The binder, a nanobody, covers a largely helical surface of a putative repeat protein (TIGR04042 family) from Prauserella. Small hydrophobic side chains lie there among charged ones, with loops at the edges. All structures and outcomes described here come from a structural model, so they are likely but have not been verified by experiment.

Target sequence: MPEVYFHVRWPDGVSRRFYSPSTVIEEHLRTGGRYRIGDFLERTRAALVVASERVAAVHGFPCGRAAATVVALDDLATDLPADAAVLVERFDR

Starting nanobody: QVQLVESGGGLVQAGGSLRLSCAASGSISITSTRGWYRQAPGKQRELVAAIYFMDIIRYADSVKGRFTLSRDNAKNTVYLQMNSLKPEDTAVYYCNVDRYSGYWGQGTQVTVSS

Computed backbone of the complex, before any changes:
């Protein structure tokens, strides 16, 4: 599965680029999709867990970068109110 | 449905230790994030420690080296071992699963006297 990066515009207007070890993230997020922060975090965690499990099935150990992405997203969401939303701008390789 | 029950709070002198427990009733995915937050009077609730999938643990800078987060999957429980406690650690401590979309405990008071 090829690696993919997803670009997300945060409520402060800043766009950020995040890593996924597989294209599974594209099954959970849509280009142009706008998600409340809780829904977004749940979708991304679900996808990144699956992506890490796929890496483990092939290589014998999970993808630590997938877990690092979950941590980074959680850190960035720390000060956001529950009704905040993010915009998924695009995916690239 | 998941319910979280916190325990282990109390009054302790500065330099002392406490161990907080958060027992969960119901099924929690092994991939869920489990964490502890705290809120002091007049302040916003802040992250203390969280354990993510693959057992990656994050600590707030103010507690790093003094607090240790661990879990016991057999008891469906997470623990926060708090050593070298300081008066500024005084707060209500809440355990949590999956932050925004998840579950919160009722809170347990930790008071550190100088």
């Amino acid at each position: 599965m090829p690696e993919v990066y997803f670009h997300v515009r945060w409520p402060d207007g800043v766009s950020r680029r995040f890593y996924s070890p597989s294209t599974v993230i594209e099954e959970h997020l849509r280009t142009g999709g706008r998600y409340r922060i809780g829904d977004f975090l749940e979708r991304t965690r679900a996808a990144l867990v699956v992506a890490s499990e796929r890496v483990a099935a092939v290589h014998g150990f999970p993808c630590g970068r997938a877990a690092a992405t979950v941590v980074a997203l959680d850190d960035l969401a720390t000060d956001l109110p529950a009704d905040a939303a993010v915009l998924v701008e695009r995916f690239d390789r | 449905q998941v319910q979280l029950v916190e325990s282990g709070g109390g009054l302790v002198q500065a330099g002392g230790s406490l161990r907080l427990s958060c027992a969960a009733s119901g099924s929690i995915s092994i991939t869920s994030t489990r964490g502890w937050y705290r809120q002091a009077p007049g302040k916003q609730r802040e992250l203390v420690a969280a354990i993510y999938f693959m057992d990656i643990i994050r600590y707030a800078d103010s507690v790093k080296g003094r607090f240790t987060l661990s879990r016991d999957n057999a008891k469906n429980t997470v623990y926060l071992q708090m050593n070298s406690l300081k008066p500024e650690d005084t707060a209500v401590y809440y355990c949590n699963v999956d932050r925004y979309s998840g579950y919160w405990g009722q809170g347990t008071q930790v008071t550190v006297s100088s």

Residues are numbered sequentially along each chain, without an antibody numbering scheme. Every change is made in the binder, and each round is built on and compared with the current lead, initially the starting nanobody.

## Round 1

The changes are p.Tyr52Asn and p.Arg58Phe in CDR2 and p.Arg99Ser in CDR3. Tyr52 lies against target Val70 and Val71 and hydrogen-bonds to Asp74, Arg58 meets target Val71 and forms a salt bridge with Asp75, and Arg99 hydrogen-bonds to target Thr78. Predicted affinity decreases sharply, and the model cannot place the variant reliably. Removing both arginines near an acidic patch may be costly, but the three effects cannot be separated.

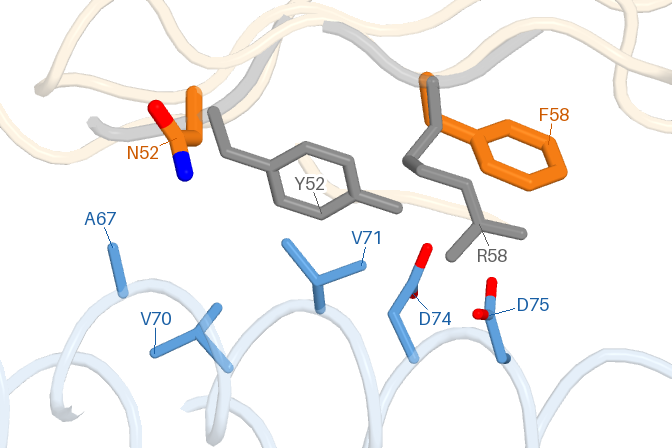
p.Tyr52Asn and p.Arg58Phe, laid onto the earlier pose near target Val71, Asp74 and Asp75, with old side chains gray, new ones orange and target residues blue. Only one of the repeated predictions is pictured each time, with dashes for its possible hydrogen bonds; the text goes by what most predictions agree on, which may be fewer bonds.

## Round 2

This round combines p.Ile56Val, p.Arg58Lys and p.Asp98Asn. Ile56 rests on target Ala67, while Arg58 and Asp98 form salt bridges with target Asp75 and Arg45, respectively. The variant comes out ahead in the prediction and becomes the current lead. Lys58 keeps its salt bridge, whereas Val56 and Asn98 only graze the target. Elsewhere, the binder's Thr31 backbone gains a hydrogen bond to target Arg45, and binder Phe53 reaches target Ser52. Better seating of these neighbors may explain the gain, though no single change can be credited.

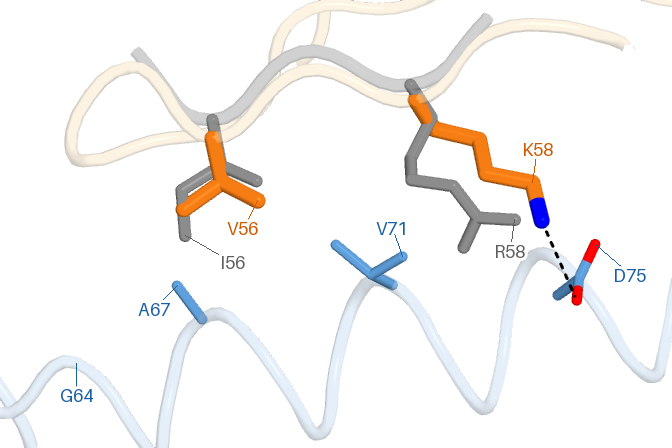
p.Arg58Lys and p.Ile56Val with target Ala67, Val71 and Asp75.

## Round 3

The change p.Phe53Ile replaces a CDR2 ring that contacts target Val49, Ser52, Ala66, Ala67 and Val70. It is predicted to weaken binding greatly, and no dependable pose emerges. Isoleucine is also hydrophobic, but its short, branched shape probably cannot cover the same patch.

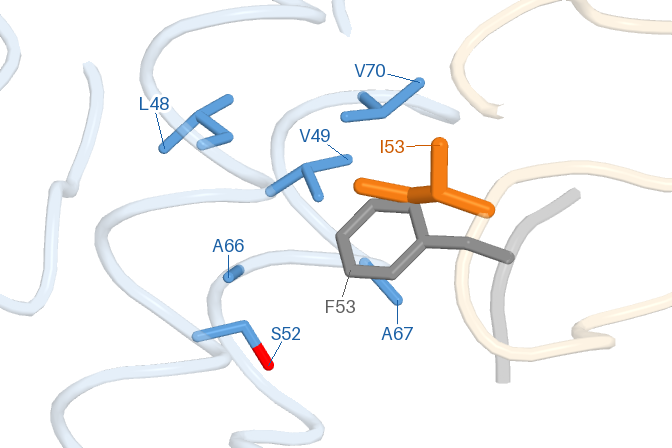
p.Phe53Ile with target Val49, Ala66, Ala67 and Val70.

## Round 4

In CDR1, p.Ile30Ser and p.Thr31Ser are made together. Ile30 has no persistent target contact, and Thr31 touches target Val49 while its backbone bonds to Arg45. Predicted affinity increases, and both serines are carried forward. Ser31 retains those contacts and adds another hydrogen bond to target Arg45. That bond is a plausible cause, although Ser30, still without a steady partner, could contribute indirectly.

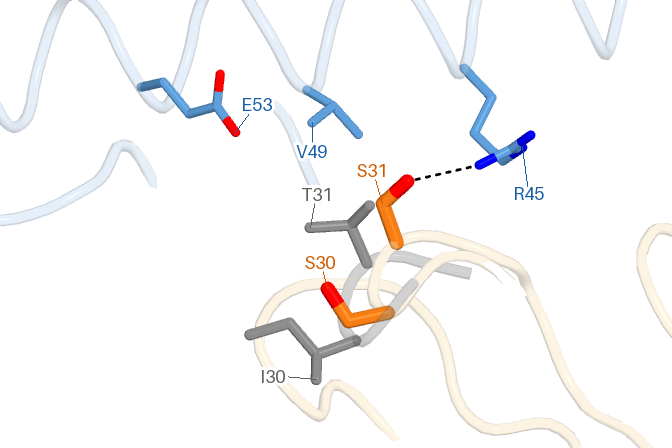
p.Thr31Ser and p.Ile30Ser with target Arg45, Val49 and Glu53.

## Round 5

Here p.Phe53Leu accompanies p.Asn98His. Phe53 covers the patch around target Val49 and Val70, and Asn98 brushes target Glu42 and Arg45. The pair underperforms badly in silico. The binder shifts, leaving Leu53 against target Arg45 and Val49 and His98 loosely near target Asp74, Asp75 and Thr78. Binder Tyr52 loses target Val70 and trades its bond to Asp74 for one to Asp75. The missing ring may have held the original register.

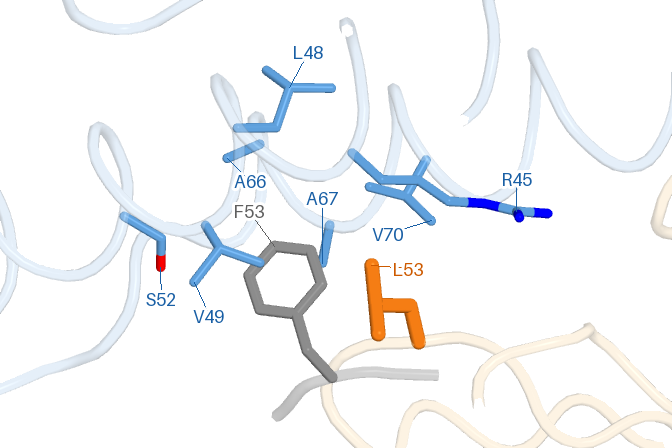
p.Phe53Leu with target Arg45, Val49, Ala67 and Val70.

## Round 6

The changes p.Phe53Tyr and p.Tyr100Ala alter two aromatic positions. Phe53 occupies its mostly nonpolar patch, while Tyr100 in CDR3 contacts target Ile37, Gly38, Leu41 and Ala82 and hydrogen-bonds to the backbone of Ala77 and Leu80. The combination is expected to hurt greatly, and its placement is uncertain. Alanine gives up a large contact surface, and a hydroxyl at position 53 may fit poorly, so either could be responsible.

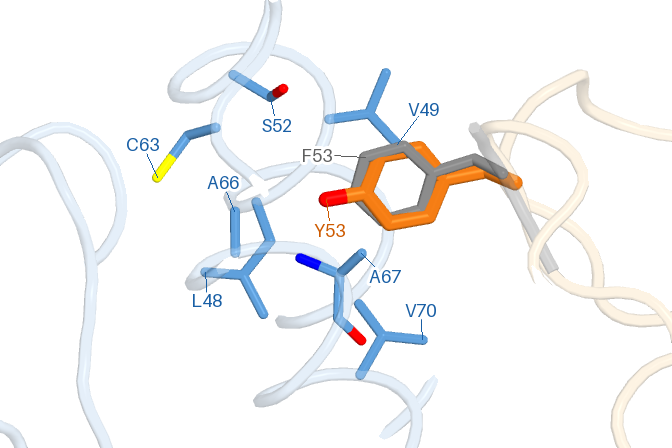
p.Phe53Tyr with target Leu48, Val49, Ala66 and Val70.

## Round 7

The variant carries p.Ser32Pro and p.Tyr100Trp. Ser32 just reaches target Arg45, and Tyr100 sits between target Leu41 and the Leu80 loop. It comes out far behind in the prediction. Trp100 still meets target Ile37 and Leu41 and bonds to the Leu80 backbone, but loses Gly38, Ala82 and the bond to Ala77. Pro32 grazes target Val49, which binder Ser31 no longer holds. An oversized ring, a proline-distorted CDR1 or both could account for this.

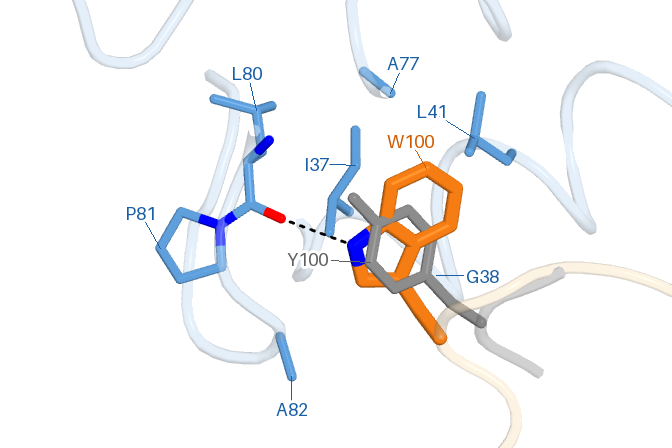
p.Tyr100Trp with target Ile37, Leu41, Ala77 and Leu80.

## Round 8

Two tryptophans enter through p.Thr33Trp and p.Phe53Trp. Thr33 makes slight contact with target Arg45, and Phe53 spans target Val49 to Val70. Predicted affinity decreases steeply, with no reliable complex to inspect. Crowding at one or both sites is a reasonable guess.

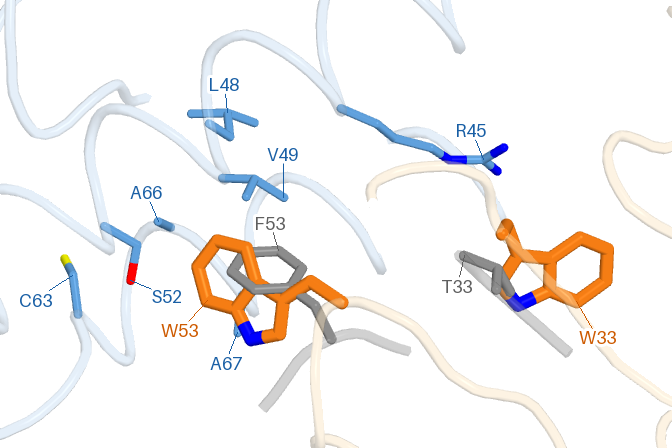
p.Phe53Trp and p.Thr33Trp with target Arg45, Val49 and Ala67.

## Round 9

The changes are p.Ser32Arg and p.Asn98Thr. Both original residues lightly touch target Arg45, and Asn98 also grazes Glu42. The pair is predicted to weaken binding severely, and the model settles on no clear pose. Arg32 might repel target Arg45, but its effect is not isolated from that of Thr98.

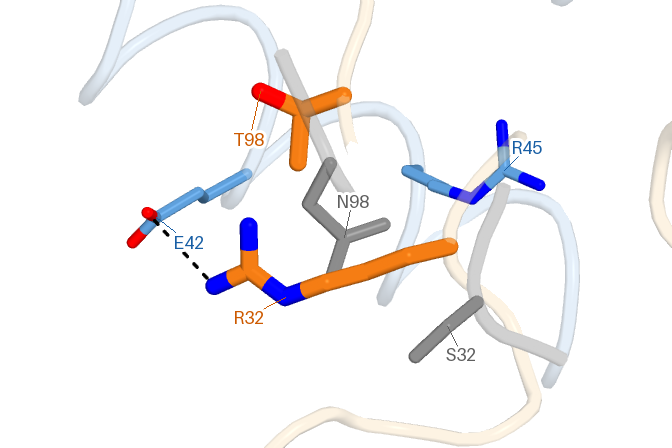
p.Ser32Arg and p.Asn98Thr with target Glu42 and Arg45.

## Round 10

Alone, p.Phe53Asn puts a small amide in place of the ring lying over target Val49, Ala66, Ala67 and Val70. The variant falls far behind in the prediction and cannot be positioned with confidence. Asparagine probably covers too little surface and finds few polar partners there.

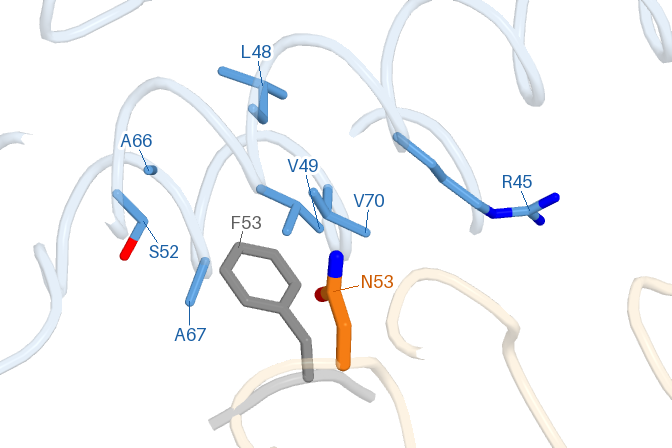
p.Phe53Asn with target Val49, Ser52, Ala67 and Val70.

## Round 11

This round makes p.Lys58Arg, p.Tyr100Phe and p.Ser101Glu. Lys58 pairs with target Asp75, Tyr100 combines ring contacts with bonds to the target backbone, and Ser101 skims target Gly38 and Glu42. Predicted affinity is essentially unchanged, so the current lead stays. Arg58 keeps the salt bridge and adds target Val71. Phe100 preserves the ring contacts without the hydrogen bonds, and Glu101 touches target Gly38 but approaches the like-charged Glu42. The ring may matter more than its hydroxyl, although gains and losses could be cancelling.

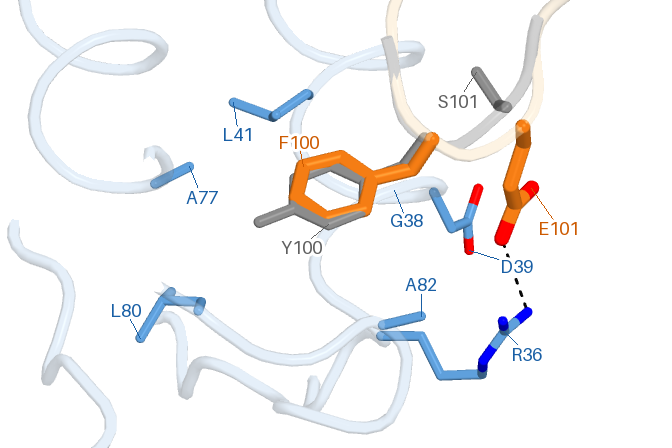
p.Tyr100Phe and p.Ser101Glu with target Gly38, Leu41, Leu80 and Ala82.

## Round 12

The change p.Thr33Tyr enlarges a CDR1 residue in marginal contact with target Arg45. It is expected to hurt substantially. Tyr33 does lie against Arg45, but binder Ser31 loses target Val49, and binder Arg99 and Tyr100 lose bonds to the backbone of target Thr78 and Leu80, respectively. The added bulk seems to unsettle contacts in both loops.

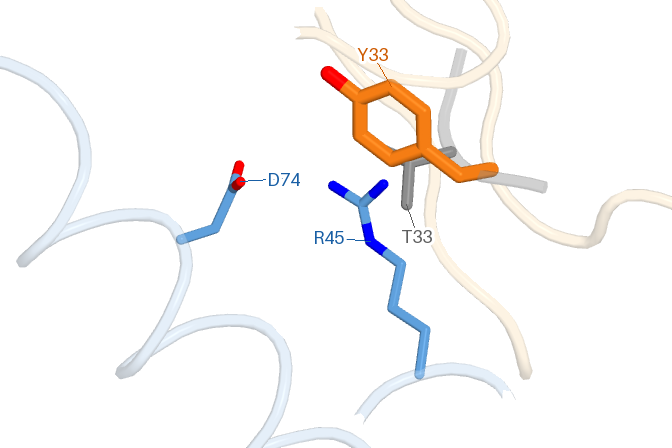
p.Thr33Tyr with target Arg45 and Asp74.

## Round 13

In CDR3, p.Asn98Ser is paired with p.Arg99Leu. Asn98 is loosely beside target Glu42 and Arg45, while Arg99 now forms a salt bridge with target Asp74 and bonds to the backbone of Asp74, Ala77 and Thr78. The variant underperforms by a wide margin in silico and lacks a trustworthy pose. Leucine can make none of those side-chain bonds, which makes it the likelier cause.

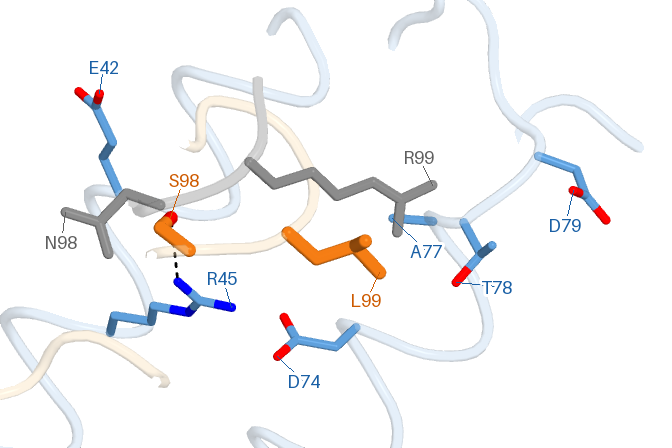
p.Arg99Leu and p.Asn98Ser with target Arg45, Asp74, Ala77 and Thr78.

## Round 14

Now p.Phe53Trp is made by itself, enlarging the ring that meets target Val49, Ser52, Ala66, Ala67 and Val70. Predicted affinity decreases greatly. Trp53 keeps most of these partners, exchanging Ser52 for Leu48, and binder Met54 loses target Gly64. Such modest differences do not explain the size of the drop, though the site may fit phenylalanine too closely to accept a larger ring.

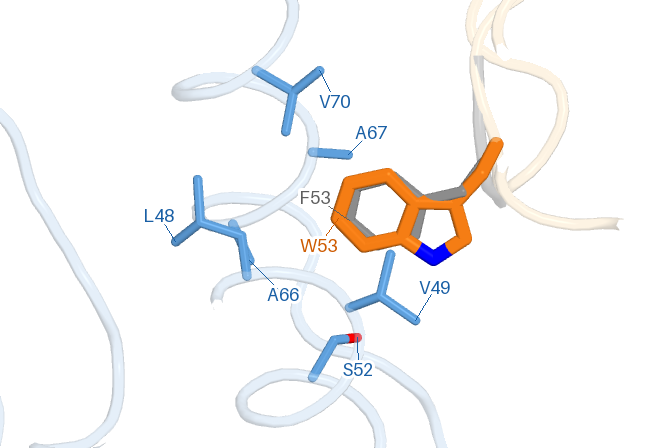
p.Phe53Trp with target Leu48, Val49, Ser52 and Val70.

## Round 15

The changes are p.Phe53Gln, p.Asn98Gln and p.Tyr100Val. Phe53 and Tyr100 lie in the patches around target Val70 and Leu41, respectively, and Asn98 is at the edge of target Arg45. Together they are predicted to weaken binding drastically. The binder moves: Gln53 bonds to the target Arg45 backbone, Gln98 bonds to target Arg45 and Ala77, and Val100 retains only target Gly38. The new hydrogen bonds apparently cannot replace two well-seated rings.

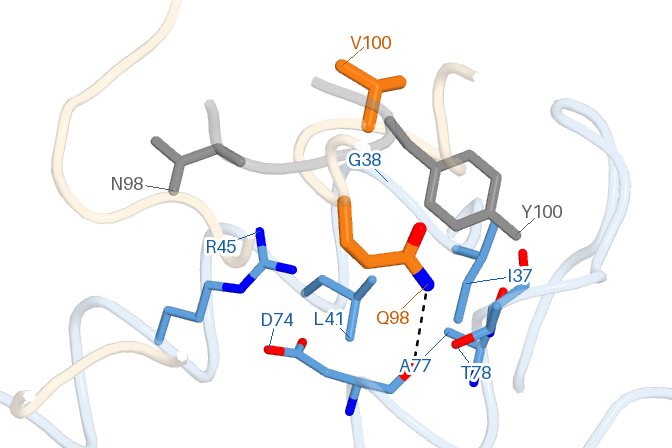
p.Tyr100Val and p.Asn98Gln with target Gly38, Leu41, Arg45 and Ala77.

## Round 16

The change p.Lys58His replaces the lysine that forms a salt bridge with target Asp75. This variant comes out behind in the prediction. His58 contacts target Val71 and hydrogen-bonds to Asp75, but the salt bridge is gone. Histidine is mostly uncharged at neutral pH, so the result suggests a preference for the positive charge that lysine and arginine both supply.

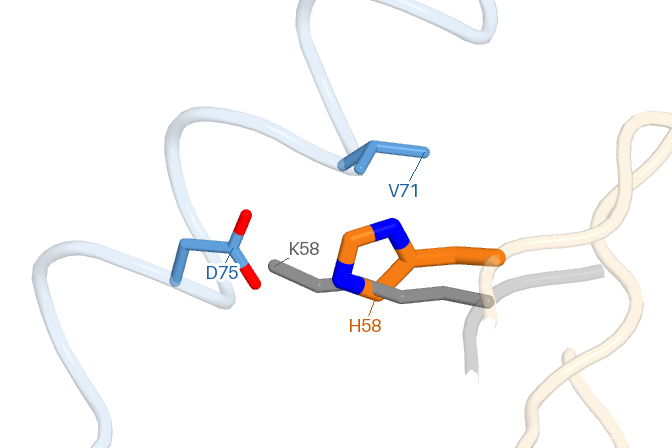
p.Lys58His with target Val71 and Asp75.

## Round 17

With p.Arg99Gly, the side chain that engages target Asp74 and the backbone at Ala77 and Thr78 is removed. The change is expected to hurt severely, and the model finds no convincing placement. Loss of the charge and hydrogen bonds is the likely reason, perhaps compounded by a more flexible CDR3.

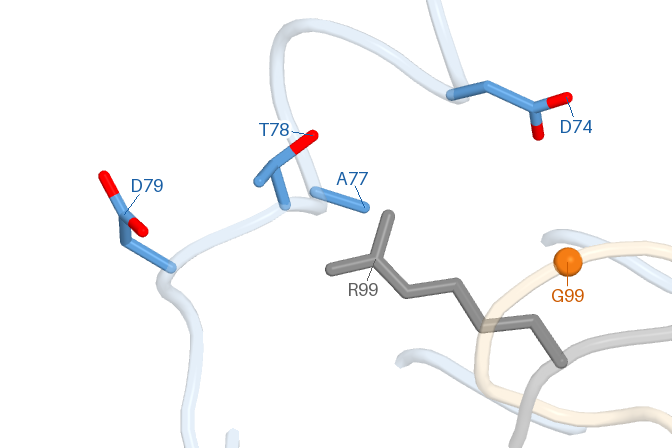
p.Arg99Gly with target Asp74, Ala77 and Thr78.

## Round 18

In CDR2, p.Met54Gly removes a side chain resting on target Pro62, Cys63 and Gly64. The variant outperforms the current lead in silico and replaces it. Gly54 only brushes target Pro62, but binder Phe53 gains target Leu48 and binder Val56 settles against target Ala67. Binder Arg99 stays next to target Asp74 while losing its bonds to it. Glycine may let CDR2 seat its ring more fully, outweighing the lost contacts.

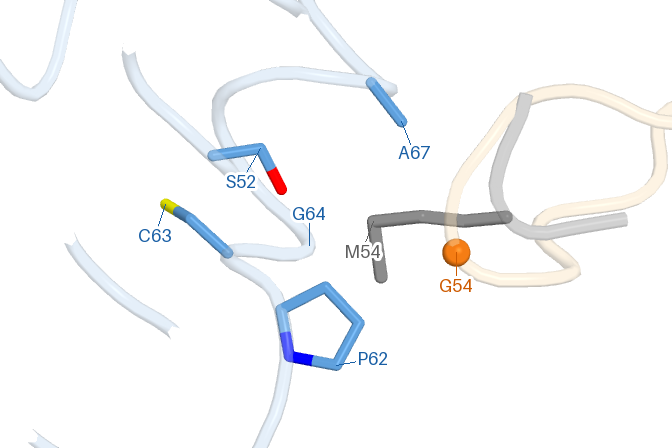
p.Met54Gly with target Pro62, Cys63, Gly64 and Ala67.

## Round 19

The change p.Phe53Glu introduces a charge where the ring contacts target Leu48, Val49, Ser52, Ala66, Ala67 and Val70. Predicted affinity decreases sharply, and the pose is unresolved. Burying a carboxylate in this mostly nonpolar patch is probably unfavorable.

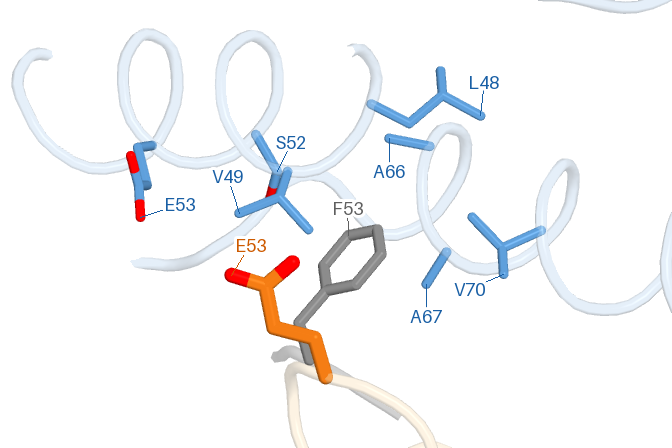
p.Phe53Glu with target Leu48, Val49, Glu53 and Val70.

## What the predictions favor

The best design is the lead from round 18, carrying p.Ile30Ser, p.Thr31Ser, p.Met54Gly, p.Ile56Val, p.Arg58Lys and p.Asp98Asn. It comes out far ahead of the starting nanobody in the prediction, and its interface is modelled with confidence.

Final sequence: QVQLVESGGGLVQAGGSLRLSCAASGSISSSSTRGWYRQAPGKQRELVAAIYFGDVIKYADSVKGRFTLSRDNAKNTVYLQMNSLKPEDTAVYYCNVNRYSGYWGQGTQVTVSS

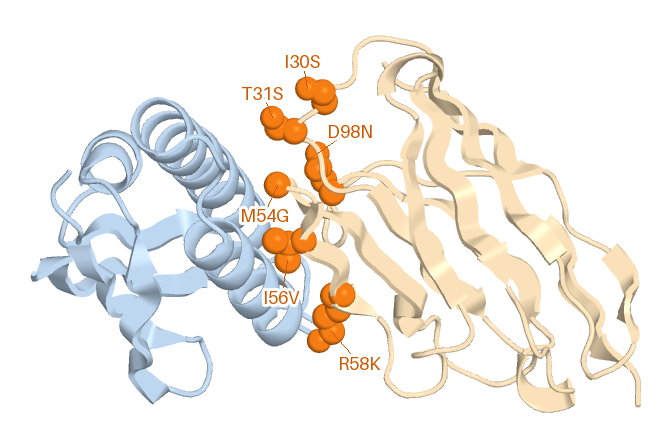
The whole final complex, with the target pale blue, the binder pale orange and side chains that differ from the start shown as orange spheres.

The predictions favor two aromatic anchors on the binder. Position 53 calls for phenylalanine in the patch formed by target Leu48, Val49, Ser52, Ala66, Ala67 and Val70, since smaller, larger and polar replacements all fare much worse. Position 100 suits tyrosine, or possibly phenylalanine, against target Ile37, Gly38 and Leu41. Binder Tyr52 adds contact with target Val70, Val71 and Asp74, though it is never tested alone.

The acidic patch at target Asp74 and Asp75 favors positive partners: lysine or arginine at binder position 58 and arginine at 99, with both Lys58 and Arg99 pairing with Asp75 in the final model. Around these anchors the predictions prefer small residues, namely glycine at 54 and, as parts of combined changes, serine at 30 and 31 and valine at 56. They argue against bulk at 33, against removing the charge at 58 or 99, and against trading the anchoring rings for polar contacts.